Engineer: The target is a STAS/SEC14 domain-containing protein from Marinicauda: MSGDIKIMYERATGLVVAKVAGRYEQSEAERQWSQIDLVCKANHTRFILFDARERDYDVDPSLAFAGFVRLAERAVGKTIATVHRDTHRDIGMAGMLAGESVWNEVRFFLDEEAARTWLCREARAGNSEPPAAAAYA

The starting binder is a nanobody, numbered sequentially along its chain: EVQLVESGGGLVQTGGSLRLSCTASGSISGFYHIGWYRQVPGTQYELVAGIFSGVIIKYEDSVKGRFTISRDNAKNTLYLQMNSLKPEDTGMYYCAGIFSLNFPLSWGQGTQVTVSS

This is the structural model for those sequences.
Amino acid sequence: MSGDIKIMYERATGLVVAKVAGRYEQSEAERQWSQIDLVCKANHTRFILFDARERDYDVDPSLAFAGFVRLAERAVGKTIATVHRDTHRDIGMAGMLAGESVWNEVRFFLDEEAARTWLCREARAGNSEPPAAAAYA
Amino acid sequence: EVQLVESGGGLVQTGGSLRLSCTASGSISGFYHIGWYRQVPGTQYELVAGIFSGVIIKYEDSVKGRFTISRDNAKNTLYLQMNSLKPEDTGMYYCAGIFSLNFPLSWGQGTQVTVSS
């Protein structure tokens, strides 16, 4: 059972906004993050608001961690605000650890307005160079 | 499963200092990634300071120069020295880490830090 994604580029803010819904499934999530990356490239931005409040995570975050790393690898060098429900705090934490391990800059939020405020501040700071990549490749 | 227990939080005035401790039930040096995260009032979780791939230290920009992460392998303890504290440092501080890809994500129940004016 795959979930839906809506991806848009907001010209006024410079953010790629991705809203996901439905059941989490690894291979579909990998395709979705590849789509997000394509929209980032097409619009010359690295700033992503990832709203997962409507996604159903019925996975053990610890068992899914390697899978979350593979998602983060589809969007290396990005600045990402993730938004999750309170009941998915473990998922949000696992996502932050996975993104930081591949040198994305990731913050987890329970509130969309806080996420947007942070991202817009980061974008106005001048599109600084992507977070330093670890030399594991 | 390796358990992590935080301590050392409390109420402190602006400009004060606190040292947080995170004690592991297993070897702290065995964590592939381990660090301090905080939930600030409201809804935001962020990395404060972390040790990644066993050796690489990262700090949140707002704490650089004020906070220092360290570990004592003999005591199985991760520390966060927090100096020049500001009201915006107020939050619940969590120690969290990945021991290996085959082990569960570990984190504690948190320790509250409150910085008053």

Analyst: All structures here are predicted, and the changes in binding are computed from them rather than measured.

Engineer: What happens on changing the binder's histidine 33 to glutamine, in CDR1?

Analyst: The modelled interface improves, and this variant becomes the template. His33 rests against target Ser101, whereas Gln33 meets target Leu97 and hydrogen-bonds to its backbone. The flexible amide probably suits that backbone group better than the ring does. Elsewhere, binder Leu105 gains contact with target Met93, while binder Tyr94 loses its hydrogen bond to target Arg89.

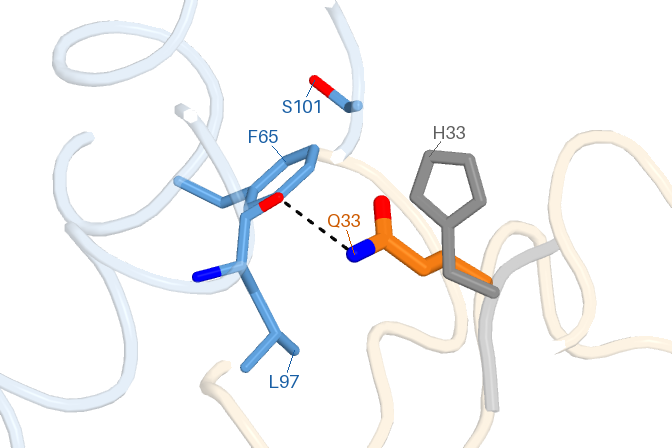
Histidine 33 to glutamine, with the old side chain gray, the new one orange, and target Phe65, Leu97 and Ser101 blue. Dashes in these pictures mark polar contacts in a single prediction; a bond that most other predictions lack is treated as absent in the text.

Engineer: And leucine 105 to phenylalanine, in CDR3?

Analyst: Computed binding goes up, so Phe105 joins Gln33 in the template. The leucine touches target Met93 and Ala94. Phenylalanine keeps both, reaches Phe65 and Leu97, and makes a backbone hydrogen bond with target Ser62. Its larger ring appears to cover more of this hydrophobic, helical surface. Target Glu100 also trades a salt bridge with binder Lys58 for a hydrogen bond with binder Tyr37.

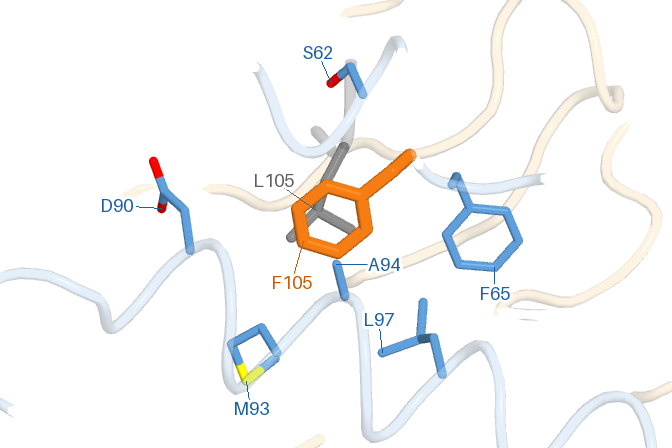
Leucine 105 to phenylalanine, with target Ser62, Phe65, Met93, Ala94 and Leu97.

Engineer: What about isoleucine 98 to leucine, also in CDR3?

Analyst: The calculation strongly disfavors it. Ile98 lies against target Phe65 and Leu97, while leucine retains only Phe65. The two side chains are equal in size and similarly hydrophobic, which suggests that the position of the branch matters.

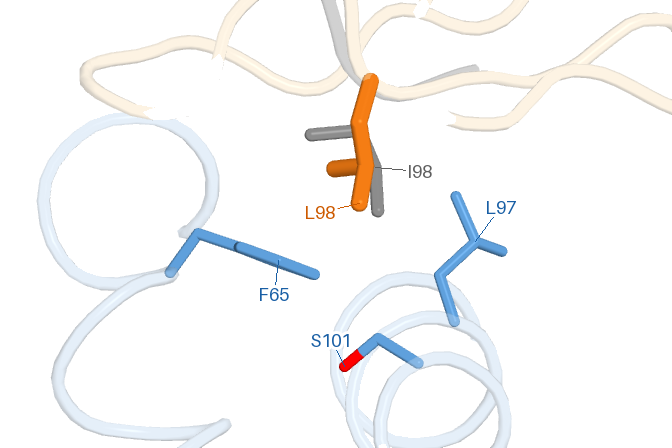
Isoleucine 98 to leucine, beside target Phe65, Leu97 and Ser101.

Engineer: How does isoleucine 98 to valine fare?

Analyst: Computed binding is about the same, and the template keeps Ile98. Valine also holds target Phe65 and loses Leu97, so that loss alone cannot explain the leucine result. Like isoleucine, valine branches at the beta carbon, which may preserve the local shape. Binder Phe105 also picks up target Pro61 and Ser62.

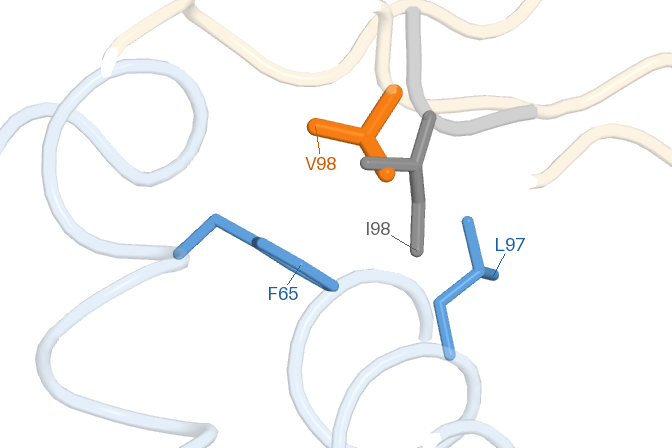
Isoleucine 98 to valine, beside target Phe65 and Leu97.

Engineer: Back in CDR1, what does glutamine 33 to methionine do?

Analyst: The modelled interaction gets much weaker. Methionine touches target Leu97 and Ser101, but cannot donate glutamine's hydrogen bond to the Leu97 backbone. Binder Tyr37 also loses its bond to target Glu100. Similar length seems to be no substitute for the amide.

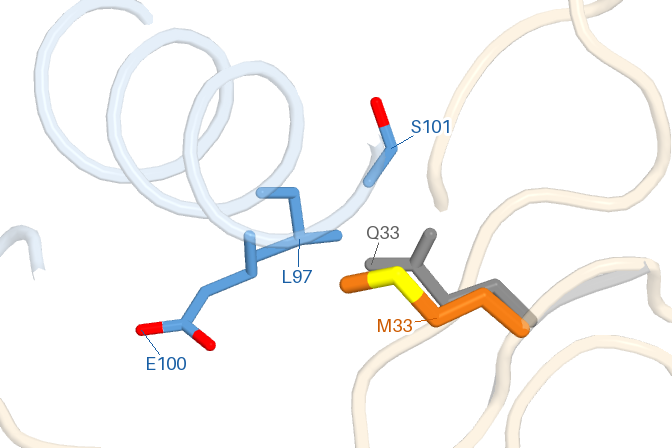
Glutamine 33 to methionine, with target Leu97, Glu100 and Ser101.

Engineer: What comes of glycine 97 to proline, in the binder's CDR3?

Analyst: It is computed to be highly unfavorable. Binder Gly97 only grazes target Leu97. With proline, the prediction cannot place the binder reliably, so there are no new contacts to interpret. Proline's constrained backbone might distort the base of the loop.

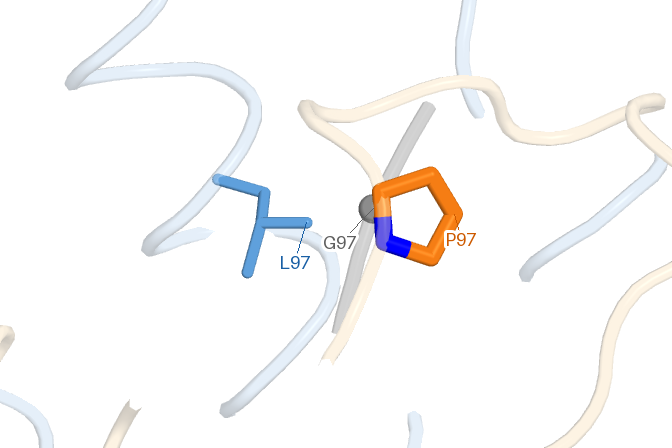
Glycine 97 to proline, laid onto the template's pose beside target Leu97.

Engineer: And glycine 97 to lysine?

Analyst: Computed binding goes down. Where glycine brushes target Leu97, lysine finds no lasting partner. The hydrogen bonds from binder Gln33 to target Leu97 and from binder Tyr37 to target Glu100 both disappear, so the long, charged side chain may be unsettling its neighbors.

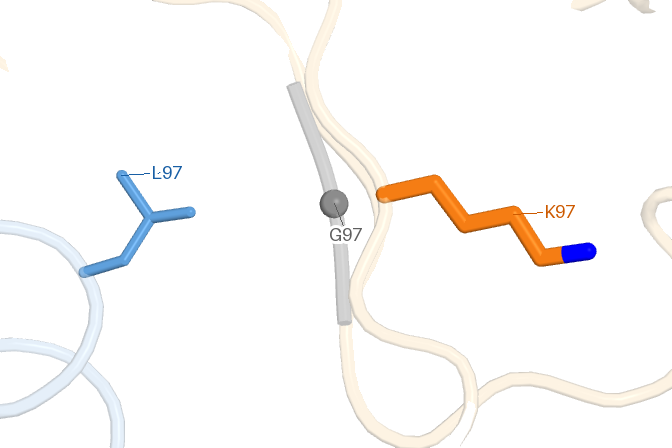
Glycine 97 to lysine, near target Leu97.

Engineer: What is the result for phenylalanine 105 to serine?

Analyst: The modelled interface deteriorates. Phe105 spans target Phe65, Met93, Ala94 and Leu97 and bonds with Ser62, but serine holds none of these consistently. A small polar group presumably leaves the hydrophobic patch poorly covered.

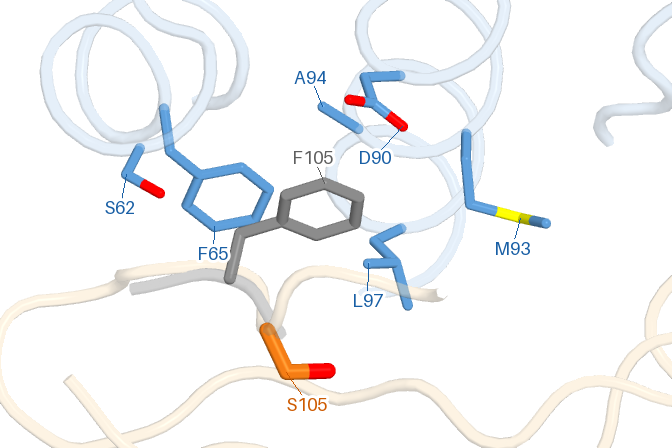
Phenylalanine 105 to serine, with target Ser62, Phe65, Met93, Ala94 and Leu97.

Engineer: How about phenylalanine 105 to glycine?

Analyst: Computed binding goes down sharply. The ring's contacts vanish again, as do the hydrogen bonds from binder Tyr37 and Trp107 to target Glu100 and Asp90, respectively. Besides removing the packing surface, glycine may loosen the loop, which could explain why it costs more than serine.

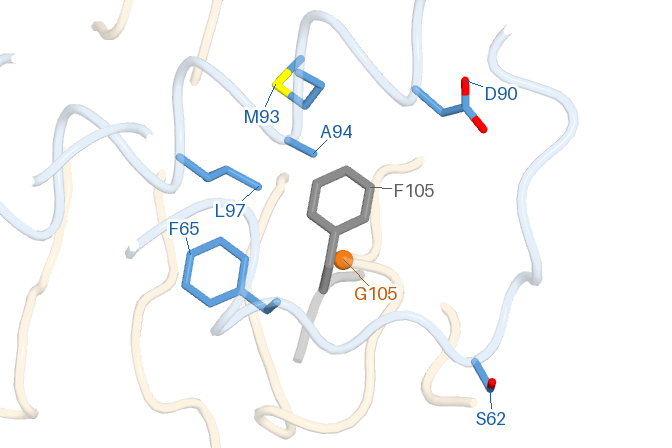
Phenylalanine 105 to glycine, with target Phe65, Asp90, Met93, Ala94 and Leu97.

Engineer: And phenylalanine 105 to histidine?

Analyst: This substitution is disfavored by the calculation. Histidine is aromatic, yet it sustains none of phenylalanine's contacts with the target. Its ring is smaller and more polar, so the patch seems to call for hydrophobic bulk as well as a flat shape.

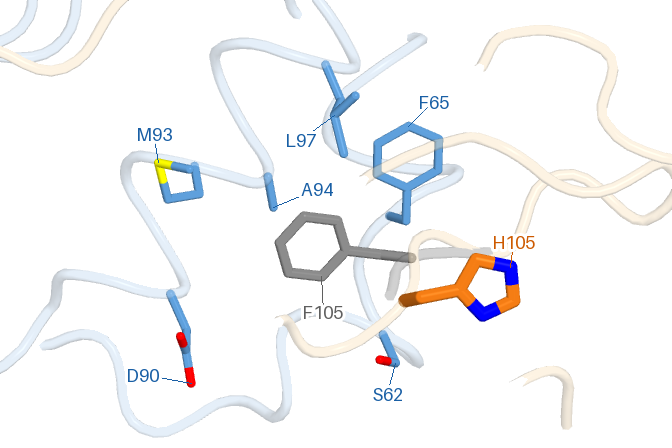
Phenylalanine 105 to histidine, with target Ser62, Phe65, Met93, Ala94 and Leu97.

Engineer: What does glycine 97 to aspartate do?

Analyst: The modelled interaction gets weaker. Aspartate, like glycine, only skims target Leu97. Around it, binder Ala96 loses target Leu97, and binder Tyr37 loses its packing against target Met93 and Glu100. A charge may be hard to accommodate beside this nonpolar surface, which would fit the lysine result too.

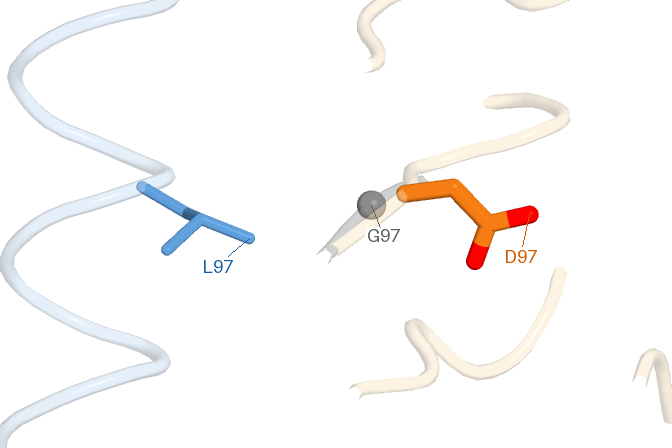
Glycine 97 to aspartate, near target Leu97.

Engineer: How does isoleucine 98 to methionine compare with the template?

Analyst: The modelled interface deteriorates markedly. Methionine keeps target Phe65 but not Leu97, while binder Gln33 parts from target Ser101 and binder Tyr37 from target Glu100. Taken with leucine and valine, this points to a preference for beta branching at binder position 98.

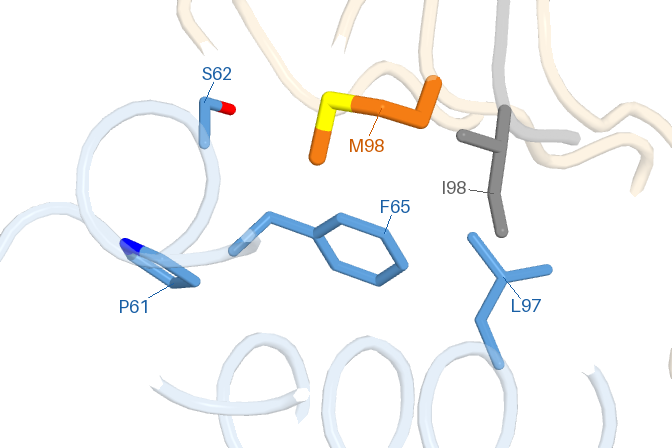
Isoleucine 98 to methionine, with target Pro61, Ser62, Phe65 and Leu97.

Engineer: What about glutamine 33 to alanine?

Analyst: Computed binding goes down a long way. Alanine gives up the hydrogen bond to target Leu97 and the contact with Ser101, leaving only a faint touch on Leu97. A methyl group has no donor and is probably too short to fill the space.

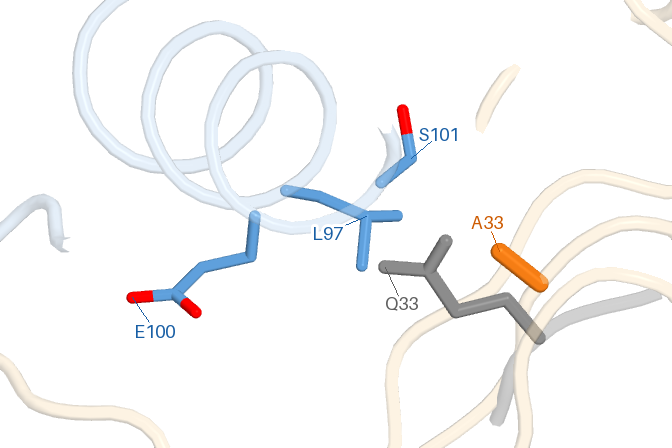
Glutamine 33 to alanine, with target Leu97, Glu100 and Ser101.

Engineer: And glutamine 33 to glutamate?

Analyst: That variant is strongly disfavored by the calculation. The backbone hydrogen bond is gone, and only glancing contacts with target Leu97 and Ser101 remain. Glutamate has nearly glutamine's shape, so the missing donor is a likely cause. Its negative charge may also sit poorly near target Glu100.

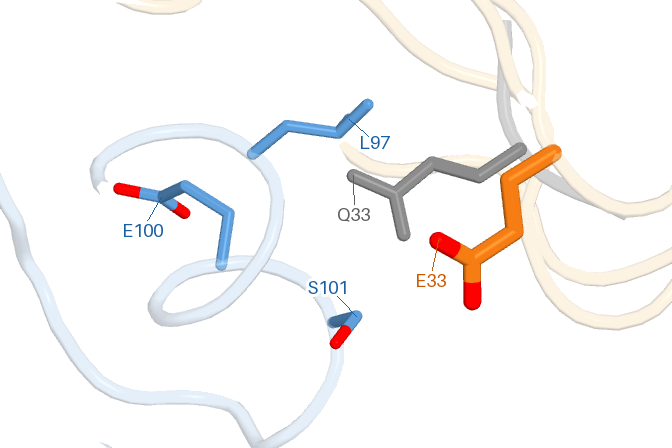
Glutamine 33 to glutamate, with target Leu97, Glu100 and Ser101.

Engineer: What happens with glycine 97 to isoleucine?

Analyst: Computed binding is essentially unchanged, and Gly97 stays in the template. Glycine's light touch on target Leu97 gives way to no persistent contact. Binder Pro104 gains target Leu63, while binder Phe105 loses target Met93 and binder Tyr37 loses its bond to target Glu100, so that bond appears dispensable here. Since isoleucine is tolerated, charge and backbone constraint explain the other results at this position more plausibly than size does.

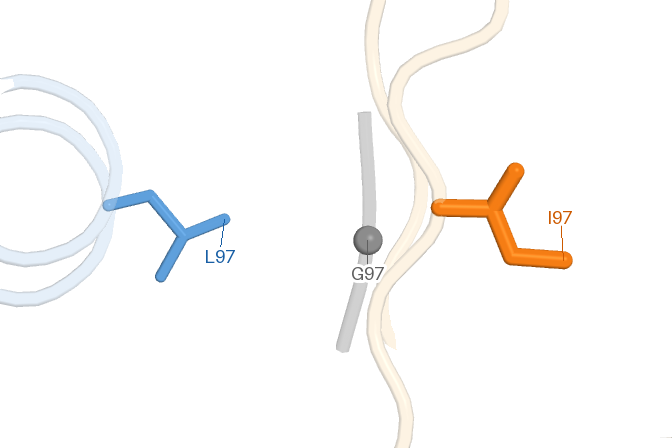
Glycine 97 to isoleucine, near target Leu97.

Engineer: How does glutamine 33 to tryptophan fare?

Analyst: The modelled interaction gets far weaker. Glutamine's hydrogen bond and its contact with target Ser101 are replaced by marginal contacts with target Leu97 and Glu100. Tryptophan does have a donor, but its bulky, rigid ring probably cannot present it to the target backbone.

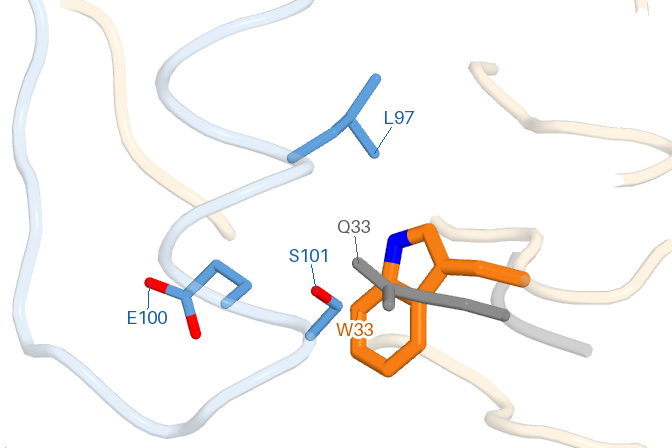
Glutamine 33 to tryptophan, with target Leu97, Glu100 and Ser101.

Engineer: And phenylalanine 103 to asparagine, in the binder's CDR3?

Analyst: It is computed to be favorable, and Asn103 enters the template. Phe103 has no consistent partner on the target, and asparagine only brushes target Ser62 and Leu63, while binder Phe105 gains target Pro61. These small changes do not fully explain the result. Replacing an unused hydrophobic ring with a polar group may help the loop settle.

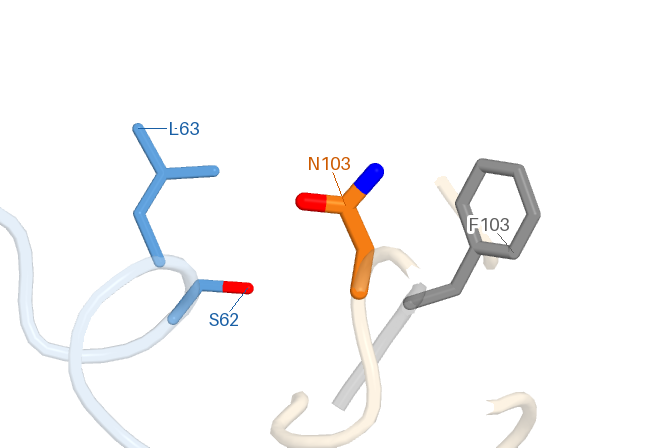
Phenylalanine 103 to asparagine, beside target Ser62 and Leu63.

Engineer: Which design comes out best overall?

Analyst: The one combining histidine 33 to glutamine, leucine 105 to phenylalanine and phenylalanine 103 to asparagine. Its modelled interface is greatly improved over the start and is predicted with confidence.

Its sequence is: EVQLVESGGGLVQTGGSLRLSCTASGSISGFYQIGWYRQVPGTQYELVAGIFSGVIIKYEDSVKGRFTISRDNAKNTLYLQMNSLKPEDTGMYYCAGIFSLNNPFSWGQGTQVTVSS

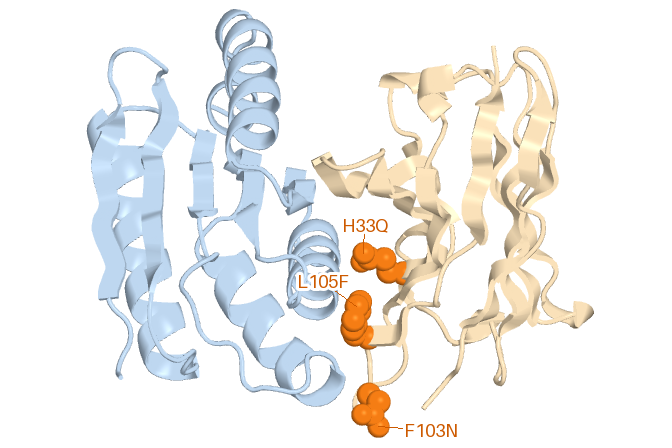
The whole final complex, with the target pale blue, the binder pale orange, and the side chains that differ from the start as orange spheres.

Engineer: What does this target want from a binder?

Analyst: The predictions favor hydrophobic cover for the target's helical patch of Phe65, Met93, Ala94 and Leu97. On the binder, that means a large nonpolar ring at 105 and a beta-branched isoleucine or valine at 98. They also favor glutamine at 33, bonded to the target's Leu97 backbone, and asparagine over phenylalanine at 103.

The binder's framework carries much of the remaining modelled interface, though no variant tests it. Its Thr43 and Tyr45 pair backbone to backbone with target Leu110 and Phe108, and its acidic Glu46 and Glu60 form salt bridges with target Arg107. The binder's aromatic Tyr37 and Trp107 lie against target Met93 and hydrogen-bond to target Glu100 and Asp90, respectively. In CDR2, Phe52 and Ile56 meet target Trp103.

The predictions argue against replacing the binder's Gln33, even with something of similar shape, and against small or polar residues at 105, leucine or methionine at 98, and proline or a charged side chain at 97.